The target is pyridoxal phosphate homeostasis protein from Eumetazoa, and the sequence shown may be one domain of it. The binder is a nanobody. Every structure and every outcome below is computed by a structure prediction model, and none has been checked by experiment. Residues are numbered sequentially along each chain, so the binder numbers do not follow an antibody numbering scheme.

Target sequence: MWKAGSMSAELGIGFALRAVNERVQQAVARRPRELPAIQPRLVAVSKTKPADMVIEAYNHGQRIFGENYVRVLFQTALILSSCPEIKWHFIGHLQKQNVNKLMAVPNLFMLETVDSMKLADKVNSSWQKKGSPERLKVMVQVNTSGEESKHGLLPSETVAMVEHVKAKCPSLEFVGLMTIGSFGHDLSQGPNPDFQVLVSLREELCQKLHIPVDQVELSMGMSVDFQHAIEVGSTNVRIGSTIFGERDYSKKAALDKPTAELKAPVEMAQAH

Starting binder sequence, the first current lead: EVQLVESGGGLVQAGGSLRLSCVASGINVEDNILAWYRQPPGNERDWVATIWEDLTGYADSVKGRFTVSRDNAKNTLYLQMNSLEPEDTATYYCWDGDNMIWGQGTLVTVSS

Folding the sequences together gives this model.
């Protein structure tokens, strides 16, 4: 029997969501008992998709969505008043000049891509000035492949970053670690080494900082490898094309005036 | 120095209308992300409406009844509130998202 995510998208977003959620649960059932018993979060990555596709997914029960571009996220969030329970994750590279705009997004729930102490400090200050009653949930992005061109902290820098967030960023809530990983890993050659680095890093972090392992989430796994990611310990998977079909740049061109935000999607380095 | 000064709040009967004003200094209302929030008595501050460039957005609870707009010549943000309900009773705040600056608030009370 052949299971293809692209066939699910051809039958509509509702069918694709049910199929993906079933595959998430199948992977949870295969997950070793030694790993924390955390129900994985499904983040539906809308990227450049039209707002009506987000509404369709919402009407089928999806509440958690991810976006890579601050301007696109802001535009989409403004017109989705009919979706009051949306929880937005920002999963793109965040530059300091866009921090205030991101904090202005209605229903911003999580920033997954904190990758420097300077960025963490700016996000903390901006969130504090907004005066929200709850802390902003953040994840620390780790460069698990070691490639200098990729975003994220070195694994060796990560414990100090988490200490900084917990001690110096009172408006932020550290919830976990995130990686995109290297491009094009072939699972027939063995487990994804980027995911193994992140799992080991959580163990080190929890031991050094005396944090229960089940309180540290792992954001890893995307359309092509999310079942494997869950099986090795992911608690947060970021799935776009399997739910929405291929990325459509027409939404970005039609809705967005020229902007200084990220033009090249950092996640576009995916091999699929 | 960025300052936002709200006015136009007051007591109004259910079904009535009210227009809030937010006069800005230190920014141009045309350029910034500007929003209205409200804080019902004893509750947290809730988003009401945002205007940014040619885009507007509204909370579901006010869509169709409230309209955000601006007058660039007067450097003023407006909130037109129609078909008011007792649930709309709150202190209404103007907010500049580019600078993270709040106004002082203006109280709106909707009586039945």
């Amino acid at each position: 029997m052949w299971k293809a995510g692209s066939m699910s998208a051809e039958l509509g977003i509702g069918f694709a969501l049910r199929a993906v959620n079933e595959r998430v649960q199948q992977a949870v059932a295969r997950r070793p008992r030694e790993l924390p018993a955390i129900q994985p979060r499904l983040v539906a990555v809308s990227k450049t998709k039209p707002a009506d596709m987000v509404i369709e997914a919402y009407n089928h029960g999806q509440r958690i969505f991810g976006e890579n571009y601050v301007r696109v996220l802001f535009q989409t969030a403004l017109i989705l008043s009919s979706c009051p329970e949306i929880k937005w994750h920002f999963i793109g590279h965040l530059q300091k000049q866009n921090v205030n705009k991101l904090m202005a997004v209605p229903n911003l729930f999580m920033l997954e891509t904190v990758d420097s102490m300077k960025l963490a400090d700016k996000v903390n200050s901006s969130w504090q000035k907004k005066g929200s009653p709850e802390r902003l949930k953040v994840m620390v992005q780790v460069n698990t492949s070691g490639e200098e061109s990729k975003h994220g902290l070195l694994p060796s820098e990560t414990v100090a970053m988490v200490e900084h967030v917990k001690a110096k960023c009172p408006s932020l809530e550290f919830v976990g670690l995130m990686t995109i990983g290297s491009f094009g890993h072939d699972l027939s050659q063995g487990p994804n080494p980027d995911f193994q680095v992140l799992v080991s890093l959580r163990e080190e972090l929890c031991q050094k900082l005396h944090i229960p392992v089940d309180q540290v989430e792992l954001s890893m796994g995307m359309s092509v490898d999310f079942q494997h990611a869950i099986e090795v310990g992911s608690t947060n998977v970021r799935i776009g094309s399997t739910i929405f079909g291929e990325r459509d740049y027409s939404k970005k061109a039609a809705l967005d005036k020229p902007t200084a935000e990220l033009k090249a999607p950092v996640e576009m380095a995916q091999a699929h | 120095e960025v300052q936002l000064v709200e006015s136009g709040g007051g007591l109004v009967q259910a079904g009535g209308s009210l227009r809030l004003s937010c006069v800005a200094s230190g920014i141009n209302v045309e350029d910034n992300i500007l929003a209205w929030y409200r804080q019902p008595p004893g509750n947290e501050r809730d988003w009401v409406a945002t205007i940014w460039e040619d885009l507007t957005g509204y909370a579901d609870s006010v869509k169709g009844r409230f309209t955000v707009s601006r007058d660039n010549a007067k450097n003023t943000l407006y909130l037109q509130m129609n078909s008011l309900e007792p649930e709309d009773t709150a202190t209404y705040y103007c907010w500049d998202g580019d600078n993270m600056i709040w106004g002082q608030g203006t109280l709106v009370t909707v009586s039945s």

The first step tests D54Y + G57L, two replacements in CDR2 of the binder. In the starting design, D54 has no lasting contact with the target, and G57 only grazes target residue L78. The interface with the target after D54Y + G57L is plausibly much less stable. The model no longer settles on a reliable placement for the binder, so no new contacts can be read. One possible reason is size, since both side chains are bulkier than those they replace, but the pair does not show which one matters. The starting design remains the current lead.

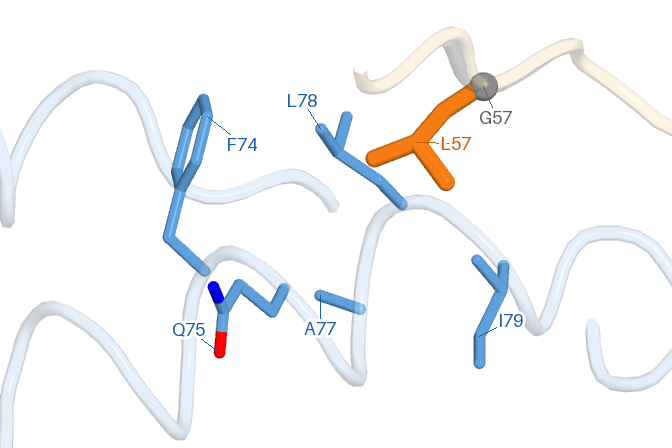
Close-up of G57L laid onto the earlier design's pose, with the old side chain in gray, the new one in orange and target residues F74, Q75, A77, L78 and I79 in blue. Dashes in these pictures mark polar contacts in a single prediction; the text goes by what most predictions agree on, which may be fewer bonds.

A change is made to the binder: E53Y + T56S, both in CDR2. E53 forms a salt bridge with R71 of the target, while T56 has slight contact with L78 and I79. The predicted outcome for binding is an improvement. Y53 makes no lasting contact, and S56 keeps only a light touch on L78. Elsewhere, W47 gains contact with S81, while T50 loses F74 and D98 loses its salt bridge with K101. These contacts do not explain the gain. The design carrying Y53 and S56 becomes the current lead.

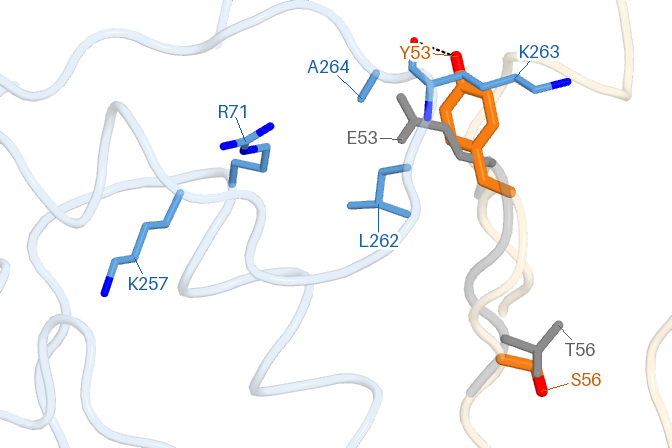
Close-up of E53Y and T56S, with target residues R71, K257, L262, K263 and A264.

The next step makes Y53P + D98M, one replacement in CDR2 and one in CDR3. Y53 has no lasting target contact, and the backbone of D98 hydrogen-bonds to N100. Y53P + D98M: a much worse binder, by prediction. P53 still finds no partner, and M98 keeps the backbone hydrogen bond. K63 gains a hydrogen bond to S81, but W47 loses its contact with S81 and the backbone of Y58 loses its hydrogen bond there. Those losses may contribute, though neither replacement can be singled out. The current lead is unchanged.

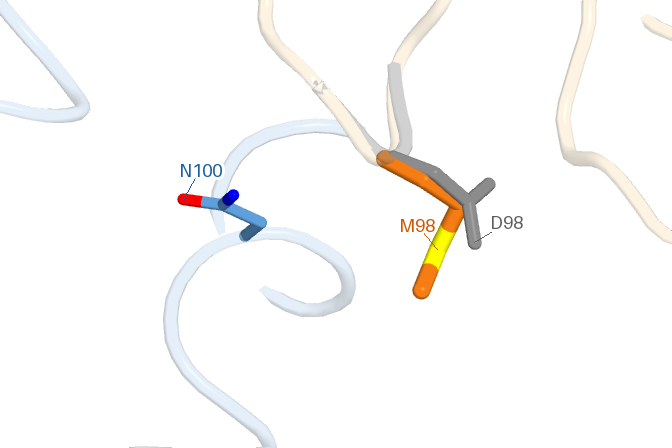
Close-up of D98M, with target residue N100.

In CDR3, G97D + D98N alters two neighboring residues. G97 lightly touches N100, and the backbone of D98 hydrogen-bonds to the same target residue. The interface with the target after G97D + D98N is plausibly much less stable. The predicted placement is too uncertain to assign contacts to D97 or N98. Asparagine lacks the negative charge that could pair with K101, which may matter, but the effect of D97 cannot be separated from it. The lead stays as it was.

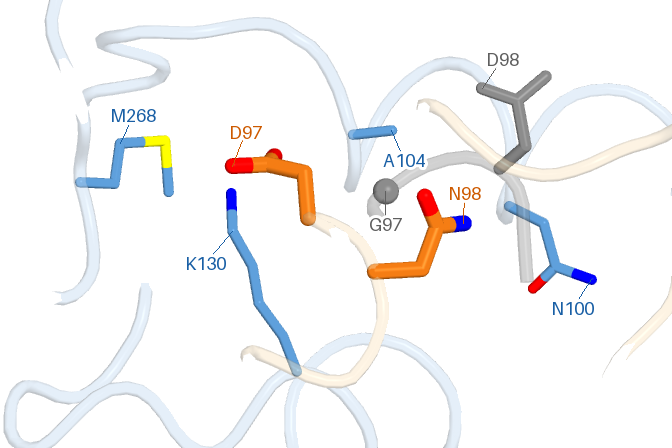
Close-up of G97D and D98N, with target residues N100, A104, K130 and M268.

A change is made to the binder: D54N + S56L, in CDR2. D54 has no lasting target contact, and S56 lightly touches L78. The predicted outcome for binding is a large decline. N54 is also without a lasting contact, while L56 reaches L78 and I79, again only lightly. The local contacts hardly differ, so they do not account for the size of the drop. The replacements are not carried forward.

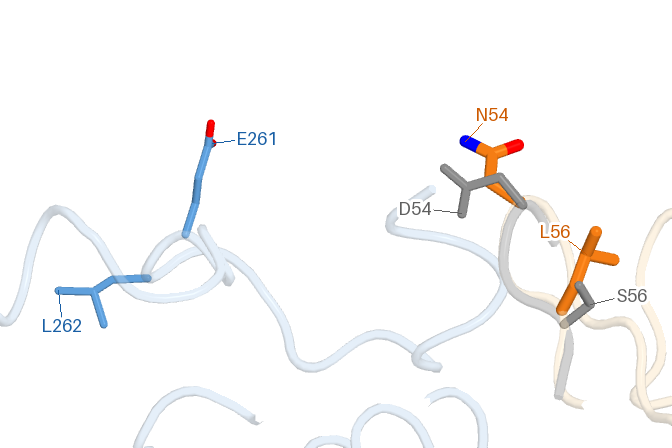
Close-up of D54N and S56L, with target residues E261 and L262.

I33L + W52S pairs a CDR1 replacement with one in CDR2. I33 rests against F74, K101 and A104, and W52 covers R71 and F74. I33L + W52S: a much worse binder, by prediction. The binder's position becomes unreliable, leaving no dependable contacts for L33 or S52. Serine is much smaller than tryptophan and not aromatic, so a loss of contact surface is a plausible reason. The current lead is kept.

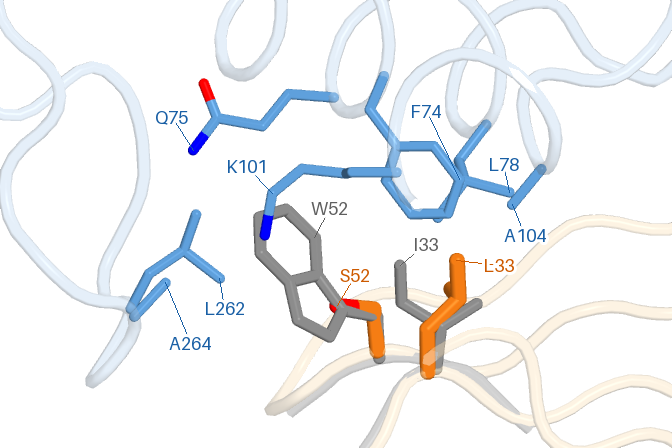
Close-up of I33L and W52S laid onto the earlier design's pose, with target residues F74, Q75, L78, K101, A104, L262 and A264.

The following step combines I33L with Y53A. As before, I33 touches F74, K101 and A104, and Y53 has no lasting partner. The interface with the target after I33L + Y53A is plausibly much less stable. Yet L33 keeps all three contacts of I33, and A53 lightly meets R71. W47 gains L78, K63 gains a hydrogen bond to S81 and D98 regains its salt bridge with K101. In exchange, W47 loses S81, D60 loses P84 and M100 loses M103. This mixed picture does not explain the outcome, and the lead does not change.

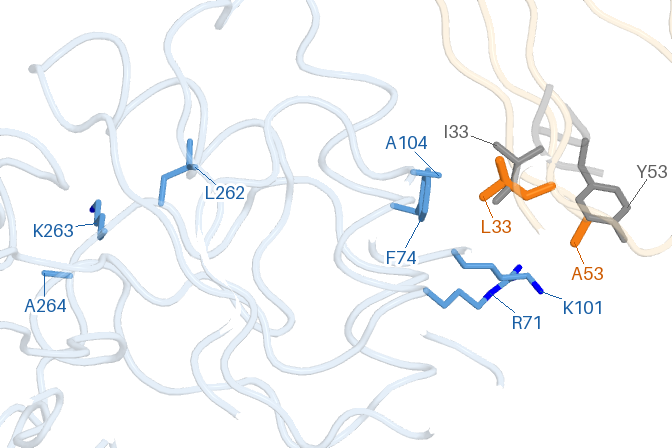
Close-up of I33L and Y53A, with target residues R71, F74, K101, A104, L262, K263 and A264.

A change is made to the binder: D54N + G57E. D54 has no lasting target contact, and G57 brushes L78 and S81. The predicted outcome for binding is a large decline. Neither N54 nor E57 can be given contacts, because the model does not place the binder with confidence. Glutamate is far larger than glycine, so crowding at position 57 is one possible cause, but N54 may share the blame. The same lead goes forward.

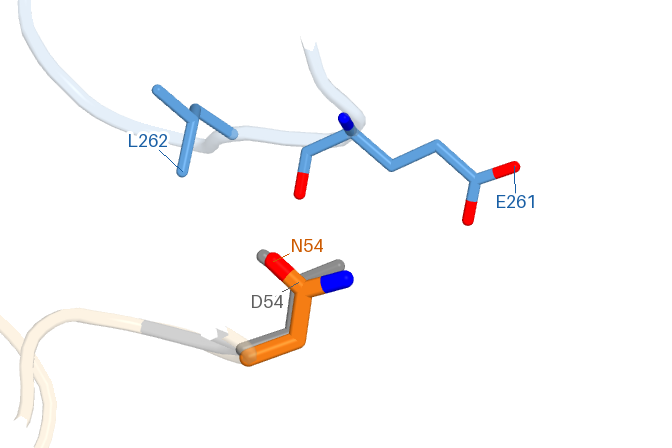
Close-up of D54N laid onto the earlier design's pose, with target residues E261 and L262.

W52M + Y58H changes two CDR2 residues. W52 contacts R71 and F74, and the backbone of Y58 hydrogen-bonds to S81. W52M + Y58H: a much worse binder, by prediction. M52 retains F74 but not R71, while H58 keeps the backbone hydrogen bond. T50 gains F74, but I33 loses A104, W47 loses S81 and M100 loses M103. Methionine lacks tryptophan's broad aromatic surface, which may be part of the reason. The current lead stands.

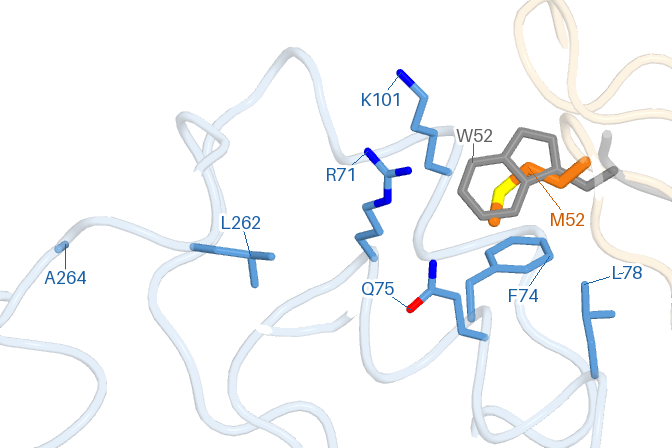
Close-up of W52M, with target residues R71, F74, Q75, L78, K101, L262 and A264.

The next pair is A59V + G97P. A59 has no lasting target contact, and G97 lightly touches N100. The interface with the target after A59V + G97P is plausibly less stable. V59 still has no partner, whereas P97 now sits against A104. T50 gains F74 and M100 gains S126, while I33 loses A104. More contacts appear than disappear, so the contacts do not explain the decline. Neither replacement is kept.

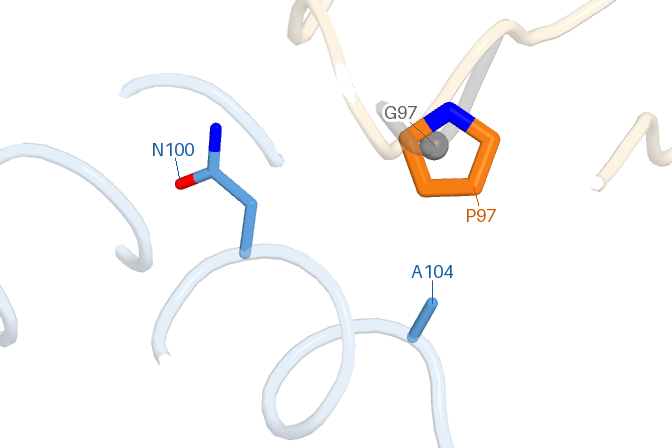
Close-up of G97P, with target residues N100 and A104.

A change is made to the binder: Y53E + Y58S. Y53 has no lasting contact, and the backbone of Y58 hydrogen-bonds to S81. The predicted outcome for binding is an improvement. E53 forms a salt bridge with R71, S58 preserves the backbone hydrogen bond, and T50 gains F74. Pairing a negative side chain with positively charged R71 is a likely contributor, although S58 arrives at the same time. The new current lead has E53, S56 and S58.

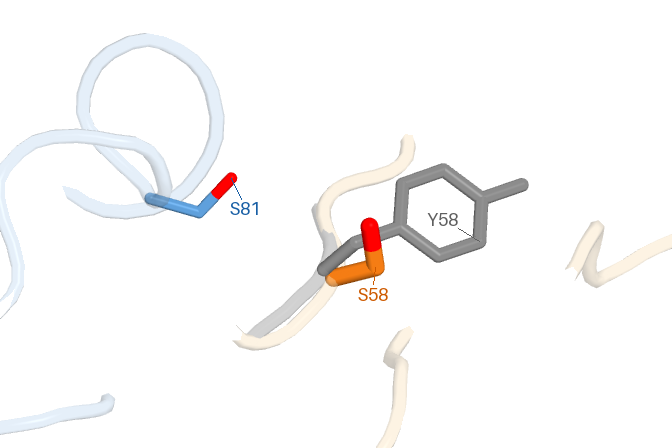
Close-up of Y58S, with target residue S81.

W52Y + G57L is tried on this lead, in which W52 touches R71, F74, Q75 and K101, and G57 grazes L78 and S81. W52Y + G57L: a worse binder, by prediction. Y52 keeps F74 and hydrogen-bonds to K101, and L57 presses against L78, S81 and P106. E53 gains a hydrogen bond to Q75, and L55 gains L78 and I79, but the backbone of S58 loses its hydrogen bond to S81. Tyrosine's smaller aromatic surface may cover the target less well. The lead is retained.

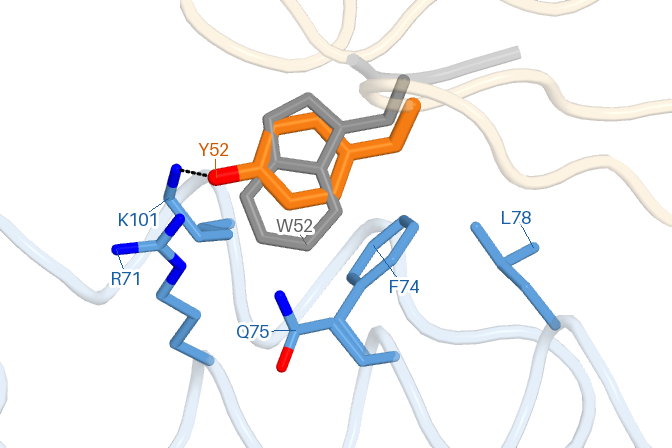
Close-up of W52Y, with target residues R71, F74, Q75, L78 and K101.

The next step makes W52L + G57A, starting from the same W52 and G57 contacts. The interface with the target after W52L + G57A is plausibly much less stable. L52 holds on to F74 alone, while A57 gains firmer contact with L78. Leucine is smaller than tryptophan and not aromatic, so the lost coverage at position 52 plausibly outweighs the gain at 57. The lead is again unchanged.

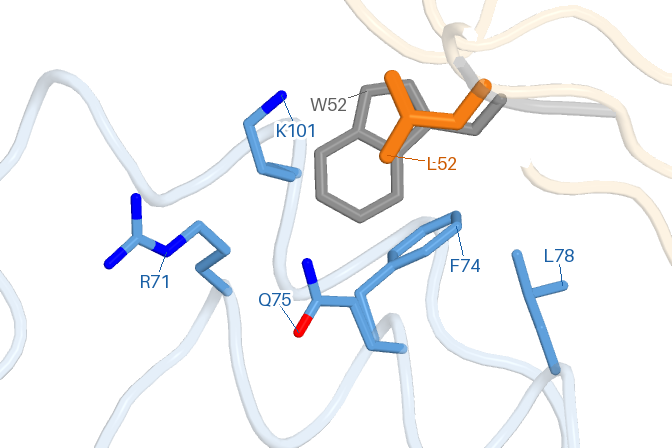
Close-up of W52L, with target residues R71, F74, Q75, L78 and K101.

A change is made to the binder: I33V + T50I, in CDR1 and CDR2. I33 touches F74, K101 and A104, and T50 touches F74 and L78. The predicted outcome for binding is an improvement. V33 keeps F74 and K101 but gives up A104, while I50 keeps both its contacts and adds P106. W47 gains L78, D54 gains a salt bridge with R71, and L55 also reaches R71. W52 loses Q75, and D60 loses P84. Isoleucine's larger nonpolar side chain probably suits F74, L78 and P106, though V33 is not tested apart from it. This design becomes the current lead.

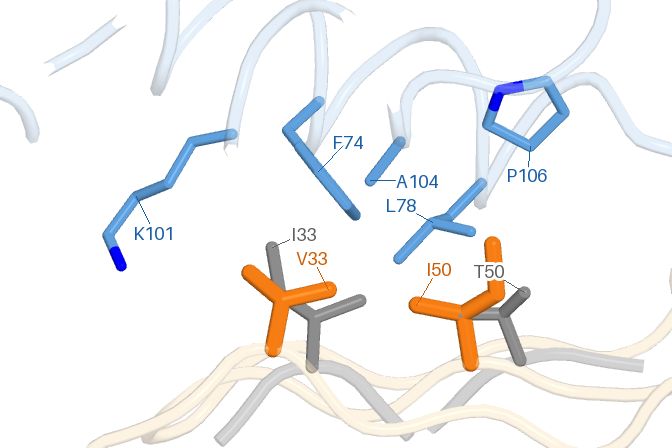
Close-up of I33V and T50I, with target residues F74, L78, K101, A104 and P106.

The overall best design is therefore the one carrying I33V, T50I, T56S and Y58S relative to the start, with E53 back in its original form. It is predicted to be a much better binder than the starting design, and its modelled interface is confident.

Final binder sequence: EVQLVESGGGLVQAGGSLRLSCVASGINVEDNVLAWYRQPPGNERDWVAIIWEDLSGSADSVKGRFTVSRDNAKNTLYLQMNSLEPEDTATYYCWDGDNMIWGQGTLVTVSS

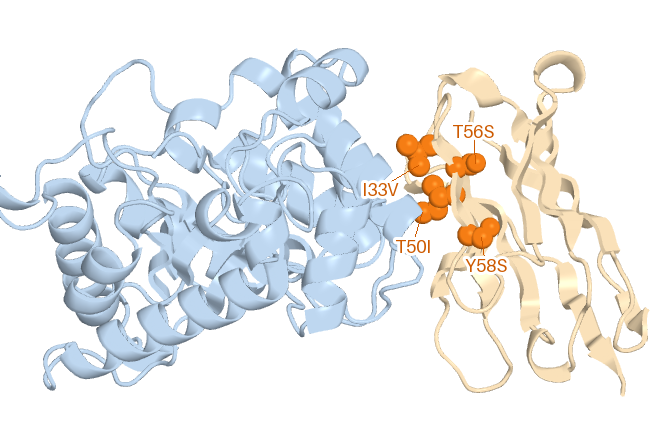
The whole final complex, with the target in pale blue, the binder in pale orange and the side chains that differ from the start as orange spheres.

For this target, the predictions favor a nonpolar center with charged contacts around it. Position 52 has the most consistent record: serine, methionine, tyrosine and leucine all accompany declines, so tryptophan is the choice to keep against R71, F74 and K101. Position 50 favors a nonpolar side chain facing F74, L78 and P106. Valine at 33 belongs to the best design, while leucine there appears only in much weaker pairs.

Negative charge suits the area around R71. E53 and D54 both pair with it in the final model, but tyrosine at 53 also accompanies an improvement, so glutamate is favored rather than essential. Replacements at D54 come only with large declines, always beside a second edit. D98 is best kept, with its backbone on N100 and its side chain paired with K101.

Glycine is the safer choice at 57, since leucine, glutamate and alanine all accompany declines, and at 97, where aspartate and proline do. Serine is accepted at 56 and at 58, where the backbone bonds to S81. W95, M100 and W102 line the A104, K129 and K130 side of the interface. They are never varied, so the case for keeping them rests on modelled contacts alone.